The target is a DUF2528 family protein from Oxalobacteraceae.

Target sequence: MSNWTRYTLTYDDTCSDVVVDVREPASAETVALCTEINGFWSGADERIKEADGDVVLAVLEMLCRRALYEDLTSLNALHDFTVRGVEGWPLLDGSEGIKLVSTERIEFDGDVSVETEPVGDVA

Starting nanobody binder, numbered sequentially along the chain: EVQLVESGGGLVQAGGSLRLSCAASGSISSYSSMRWYRQAPGKQRELVASISSTGYIDYVDSVKGRFTISRDNAENTLYLQMNSLKPEDTAVYYCWDYRYGPGASEYWGQGTQVTVSS

Predicted structure:
């Protein structure tokens, strides 16, 4: 029986959460999958360096950003990653060892302030 | 466009063996995740076996120890070796290929009939 680890990733700028289950994160199989995912996108070496050599963490941090962006653009990141498919990503329905469990949509409910100034001739 | 063509189905007596093949047009890459599904008459299509892009293999419990999934990237072919066949294995077997490289897409084969007589 495989053991799963639940990661809650919080994008610091918005405090939005993405929850991901990963099958046996230290296993050779999971590391190989994450190495493949990380290698599809440019910047692979830098992401691994920033994650202190942990390619699973590198991929999960990238997934957090990508899933939040997907929710902004398609409004259904969960469906897109687990059913429809997203370029560079296996289906995240758990069948390959990564399951996207939930995303917290970014909300734009903060205050807006206004400043004005006259400007010269405008083209 | 990827085309998948299954072959190797047929009629076999219980306890017998069959080997299914699924020939893919174009290269099977490191970004190709493949599966066998089956659908018996009047039933929903169900997953039978999967092989990830990195070689991780999984099976539905009812076929564990009897079926073996494999793939040959040089021949662009997915296989399902089916041993110790039972009448309940009777179904149309479908090849599925999910390619998550550029332009991520899933592809289905046409299916091949497997009939296991008692």
């Amino acid at each position: 029986m495989s053991n799963w680890t639940r990661y809650t990733l919080t994008y610091d700028d918005t405090c939005s959460d993405v929850v991901v289950d990963v099958r046996e994160p230290a296993s050779a199989e999971t590391v190989a999958l994450c190495t493949e995912i990380n290698g599809f996108w440019s910047g692979a070496d830098e992401r691994i360096k920033e994650a202190d050599g942990d390619v699973v963490l590198a991929v999960l941090e990238m997934l957090c950003r990508r899933a939040l962006y997907e929710d902004l653009t398609s409004l259904n990141a969960l469906h897109d990653f687990t059913v429809r498919g997203v370029e560079g990503w296996p289906l995240l329905d758990g069948s390959e060892g990564i399951k996207l469990v939930s995303t917290e949509r970014i909300e734009f409910d903060g205050d807006v302030s206004v400043e004005t100034e006259p400007v010269g001739d405008v083209a | 466009e990827v085309q998948l063509v299954e072959s190797g189905g047929g009629l076999v007596q219980a306890g017998g063996s069959l080997r299914l093949s699924c020939a893919a047009s174009g290269s099977i890459s490191s970004y190709s995740s493949m599966r066998w599904y089956r659908q018996a008459p009047g039933k929903q299509r169900e997953l039978v076996a999967s092989i990830s892009s990195t070689g991780y293999i999984d099976y539905v419990d009812s076929v564990k120890g009897r079926f073996t999934i494999s793939r040959d990237n040089a021949e662009n072919t997915l296989y399902l070796q089916m041993n110790s066949l039972k009448p309940e294995d009777t179904a149309v077997y479908y090849c599925w290929d999910y390619r998550y490289g550029p332009g991520a897409s899933e592809y289905w084969g046409q299916g091949t009939q497997v009939t296991v007589s008692s």

Every structure and binding effect described here is a computational prediction, not a measurement.

## Round 1: Ser33

Is binding impaired by mutating the binder's serine 33 to glutamine, where the CDR1 serine hydrogen-bonds to target Glu96?

Not at all; predicted binding is enhanced, and the mutant becomes the parent for further mutations. Gln33 keeps that bond, adds one to the target's Leu91 backbone and packs against Pro90, Leu91 and Glu96. Its longer reach probably explains the gain.

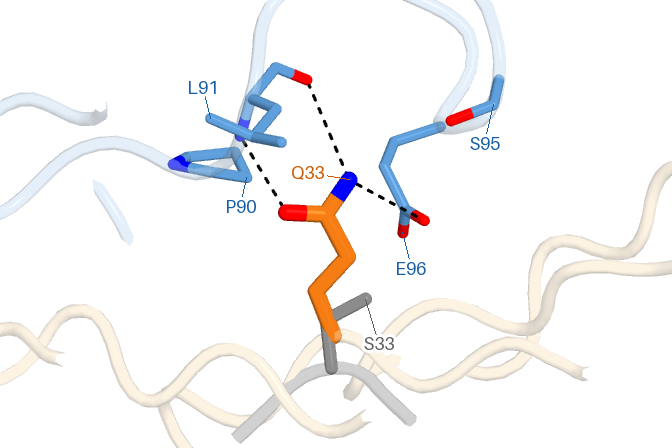
Serine 33 to glutamine near target Pro90, Leu91 and Glu96, with the old side chain gray, the new one orange and target residues blue. Only one of the repeated predictions is pictured each time, with dashes for its possible hydrogen bonds; only those that persist from model to model count as bonds in the text.

## Round 2: Ser53

In CDR2, Ser53 hydrogen-bonds to target Glu36. Is serine 53 to proline harmful or helpful?

Harmful, the prediction suggests, so serine stays. Proline rests against Glu36 but has no hydrogen-bond donor to offer it, the likely cost.

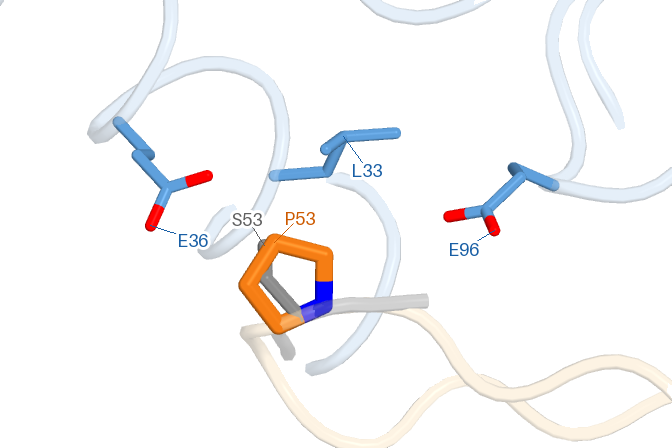
Serine 53 to proline near target Glu36.

## Round 3: Gly103

Could glycine 103 to phenylalanine, where the CDR3 backbone hydrogen-bonds to target Glu87, give the binder a tighter hold?

No, the modelled hold is far looser, and glycine remains. The bond disappears and the ring only grazes Glu87. The loop may need glycine's flexibility to present its backbone.

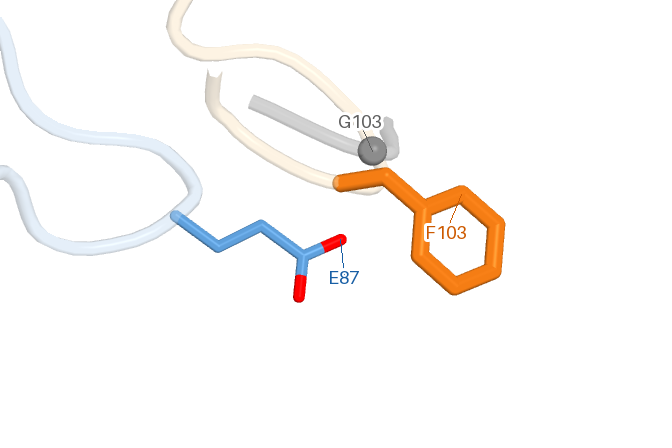
Glycine 103 to phenylalanine near target Glu87.

## Round 4: Tyr100

CDR3's Tyr100 hydrogen-bonds to target Glu36, makes a backbone bond with Gly88 and packs against Gly88, Trp89 and Pro90. Is binding impaired by tyrosine 100 to methionine?

Yes, it is predicted to be impaired, and the parent stands. Methionine keeps the packing and backbone bond but loses the bond to Glu36, suggesting that the hydroxyl matters. Binder Tyr31 also loses its bonds to target Glu36 and Phe40.

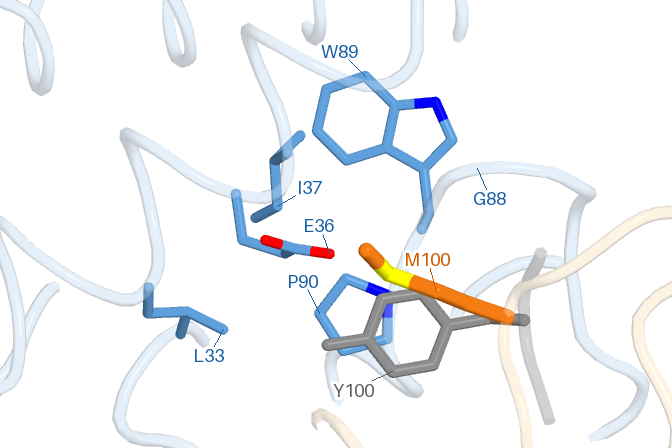
Tyrosine 100 to methionine near target Glu36, Gly88, Trp89 and Pro90.

## Round 5: Asp58

Is aspartate 58 to asparagine, at a CDR2 residue that just brushes target Ser95, harmful or helpful?

Helpful, by prediction, and Asn58 joins the parent. It only skims target Arg23 and Ser95, while binder Tyr56 regains contact with target Glu29. Shedding a negative charge might suit this acidic target, but the contacts explain little.

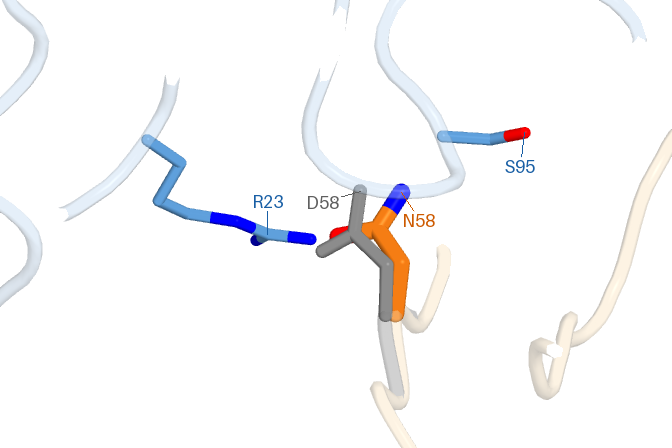
Aspartate 58 to asparagine near target Arg23 and Ser95.

## Round 6: Gln33

Gln33 packs against target Pro90, Leu91 and Glu96 and hydrogen-bonds to the last two. Could glutamine 33 to leucine tighten the hold?

No, the computed hold is much looser, so glutamine stays. Leucine still touches Leu91 and Glu96 but loses Pro90 and both bonds. Nonpolar contact alone seems insufficient here.

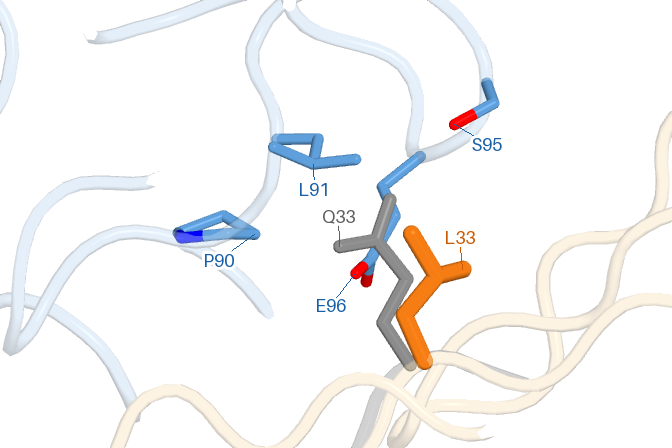
Glutamine 33 to leucine near target Pro90, Leu91 and Glu96.

## Round 7: Tyr100

Is binding impaired by tyrosine 100 to leucine, at the residue linking target Glu36 to the Gly88–Pro90 loop?

Yes, severely in the prediction, and tyrosine is retained. Leucine keeps the loop contacts and reaches target Phe40, but leaves Glu36. As with methionine, binder Tyr31 loses hydrogen bonds too, so the damage probably spreads beyond one residue.

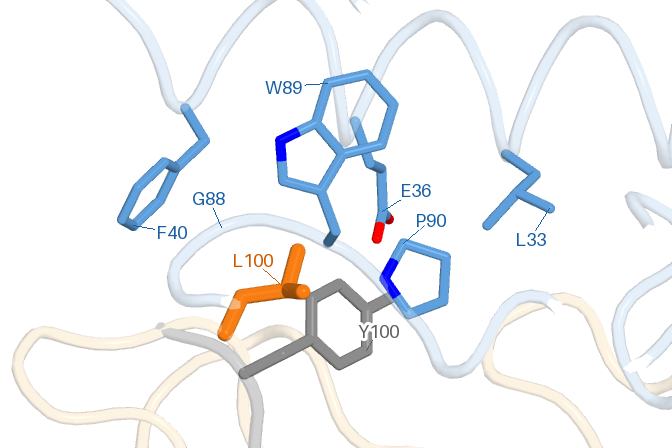
Tyrosine 100 to leucine near target Glu36, Phe40 and Gly88–Pro90.

## Round 8: Glu106

CDR3's Glu106 has no steady contact with the target. Is glutamate 106 to glutamine harmful or helpful?

Helpful, according to the model, and the mutation is carried forward. Gln106 hydrogen-bonds to the backbone of target Val83 and Arg84. An amide can donate to backbone carbonyls where a carboxylate cannot, which likely accounts for the improvement.

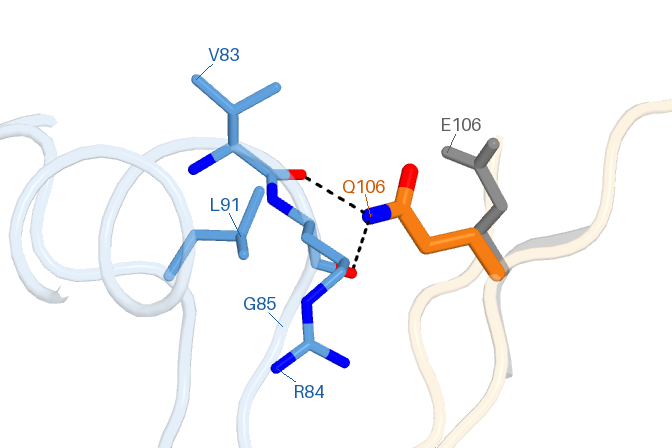
Glutamate 106 to glutamine near target Val83 and Arg84.

## Round 9: Tyr56

CDR2's Tyr56 hydrogen-bonds to target Arg23 and lies against Arg23, Glu29, Glu96 and Gly97. Could tyrosine 56 to arginine strengthen the grip?

No, the predicted grip stays similar, and the parent is unchanged. Arginine forms a salt bridge with target Glu24 and hydrogen bonds with Ser27 and Thr30, but puts positive charge beside Arg23. These effects may cancel.

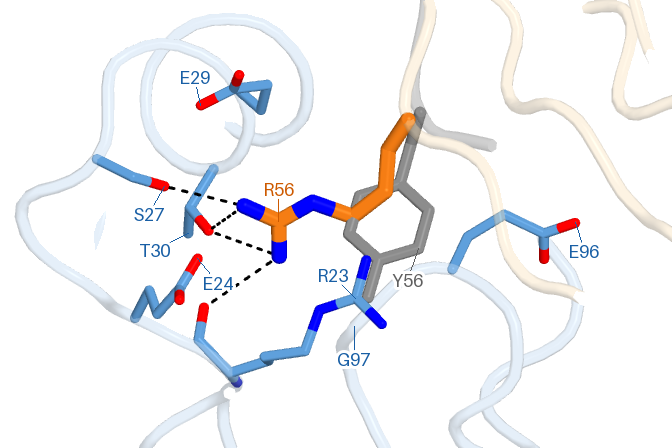
Tyrosine 56 to arginine near target Arg23, Glu24, Ser27 and Thr30.

## Round 10: Asn58

Asn58 now rests against target Ser95. Is binding impaired by reverting asparagine 58 to aspartate?

No, it is preserved in the model, though asparagine stays. Aspartate has only a faint contact with Ser95. The tie suggests that round 5's gain depended on context or was less secure than it looked.

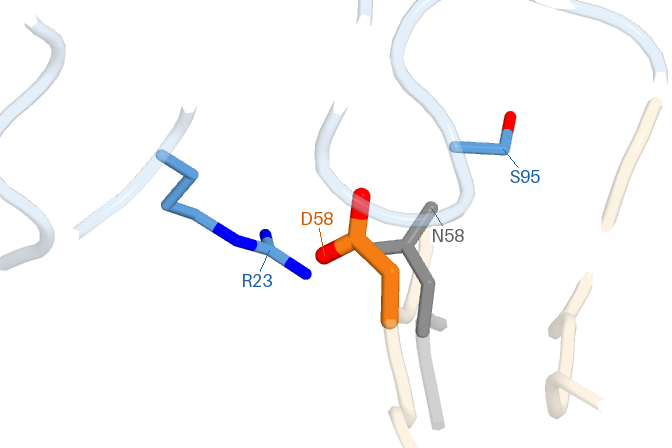
Asparagine 58 to aspartate near target Arg23 and Ser95.

## Round 11: Tyr100

Is tyrosine 100 to histidine harmful or helpful, given that the tyrosine bonds to target Glu36 and Gly88 and packs along Gly88–Pro90?

Very harmful, as computed, so the parent keeps tyrosine. Histidine holds on to Gly88 and Trp89 but loses Glu36 and Pro90. Although aromatic and polar, it is probably too short to span the site.

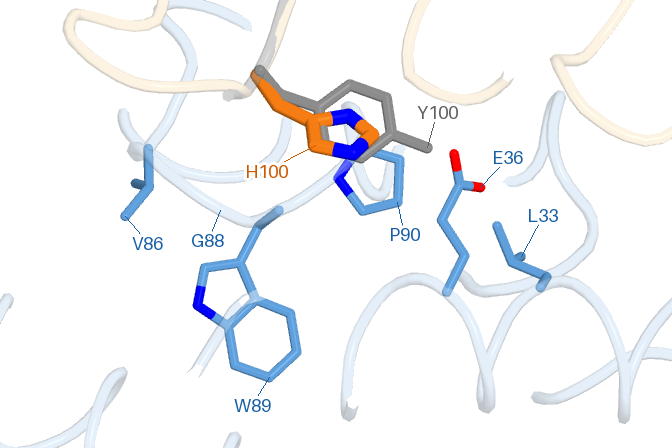
Tyrosine 100 to histidine near target Glu36, Gly88, Trp89 and Pro90.

## Round 12: Gln33

Could glutamine 33 to lysine, replacing the amide bonded to target Leu91 and Glu96, secure a firmer hold?

No, the expected hold is far weaker, and the mutation is dropped. Lysine might seem a natural partner for Glu96, but the complex cannot be modelled with confidence, so contacts offer no explanation.

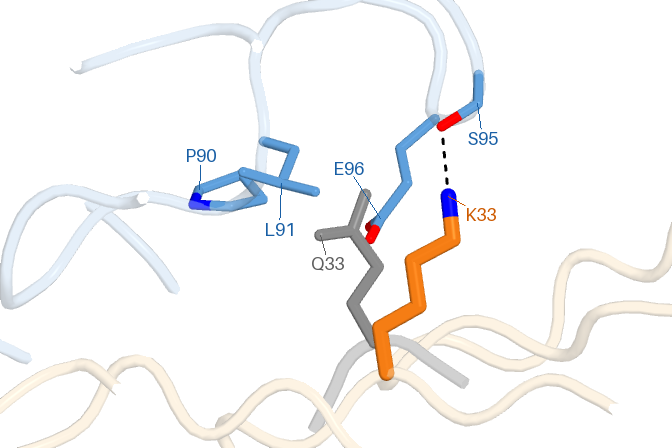
Glutamine 33 to lysine near target Pro90, Leu91 and Glu96.

## Round 13: Ser53

Is binding impaired by serine 53 to isoleucine, which removes a hydroxyl bonded to target Glu36?

Yes, predicted binding suffers, and serine is kept. Like proline, isoleucine touches Glu36 without bonding to it, and binder Tyr31 loses its bonds to target Glu36 and Phe40. A small donor seems to suit this spot.

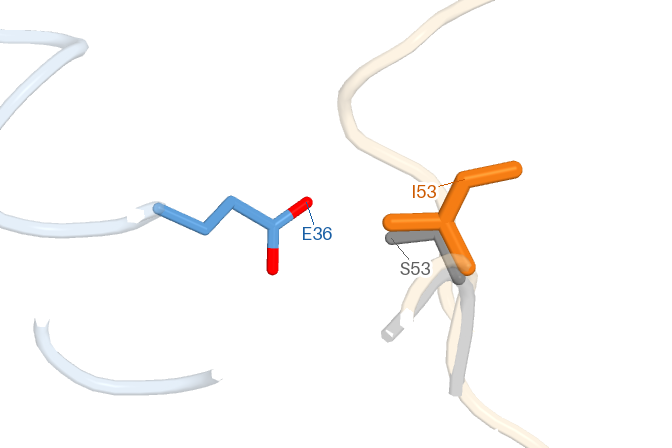
Serine 53 to isoleucine near target Glu36.

## Round 14: Gln33

Is glutamine 33 to tryptophan, at the residue nestled against target Pro90, Leu91 and Glu96, harmful or helpful?

Strongly harmful in the model, so Gln33 remains. Tryptophan touches Pro90 and Glu96 but loses Leu91 and both hydrogen bonds. Its rigid bulk presumably cannot reproduce the amide's geometry.

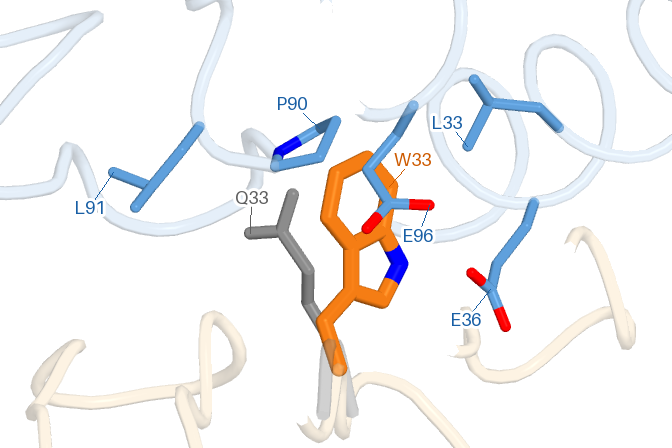
Glutamine 33 to tryptophan near target Pro90, Leu91 and Glu96.

## Round 15: Asn58

Could asparagine 58 to methionine, at the contact with target Ser95, give a tighter hold?

No, the computed hold is about the same, and the parent stands. Methionine also leans on Ser95, suggesting that this position tolerates varied chemistry.

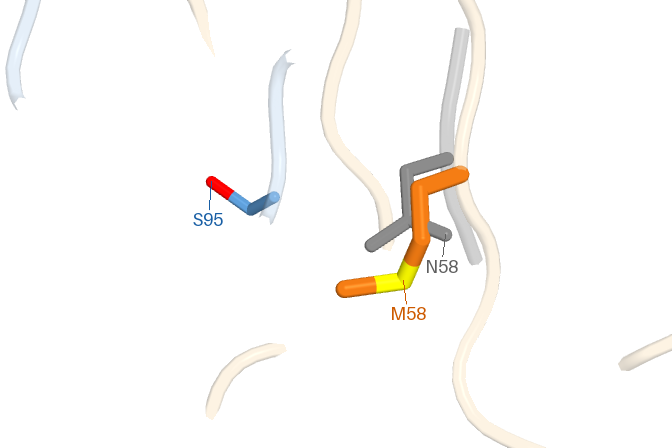
Asparagine 58 to methionine near target Ser95.

## Round 16: Ala104

CDR3's Ala104 packs against target Glu87. Is binding impaired by alanine 104 to valine?

No, predicted binding is preserved, but valine is not adopted. It extends the contact to target Gly85 and Val86, while binder Pro102 loses touch with target Phe40, perhaps an even trade.

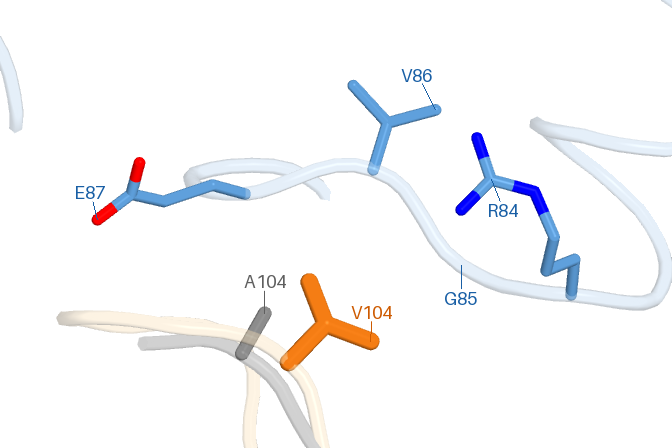
Alanine 104 to valine near target Gly85, Val86 and Glu87.

## What the target asks of a binder

The best design combines serine 33 to glutamine, aspartate 58 to asparagine and glutamate 106 to glutamine, and is predicted to bind far better than the starting nanobody.

Final sequence: EVQLVESGGGLVQAGGSLRLSCAASGSISSYSQMRWYRQAPGKQRELVASISSTGYINYVDSVKGRFTISRDNAENTLYLQMNSLKPEDTAVYYCWDYRYGPGASQYWGQGTQVTVSS

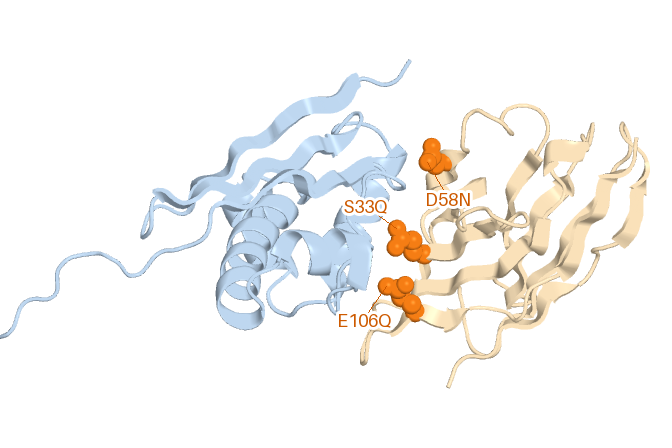
The final complex, with the target pale blue, the binder pale orange and side chains that differ from the start as orange spheres.

The predictions favor well-placed, neutral hydrogen-bonding groups. On the binder, that means glutamine at 33 for target Leu91 and Glu96, glutamine at 106 for the Val83 and Arg84 backbone, and the hydroxyls of Ser53 and Tyr100 for Glu36. Glycine is favored at 103, where the backbone meets target Glu87.

Binder Tyr31, Trp96 and Tyr98 supply aromatic packing, and Arg35 forms a salt bridge with target Asp93, though none was varied. Positions 56, 58 and 104 tolerate some change.

The predictions argue against bulk at 103, tryptophan or lysine at 33, histidine at 100, and trading the hydrogen bonds at 33, 53 or 100 for nonpolar contact.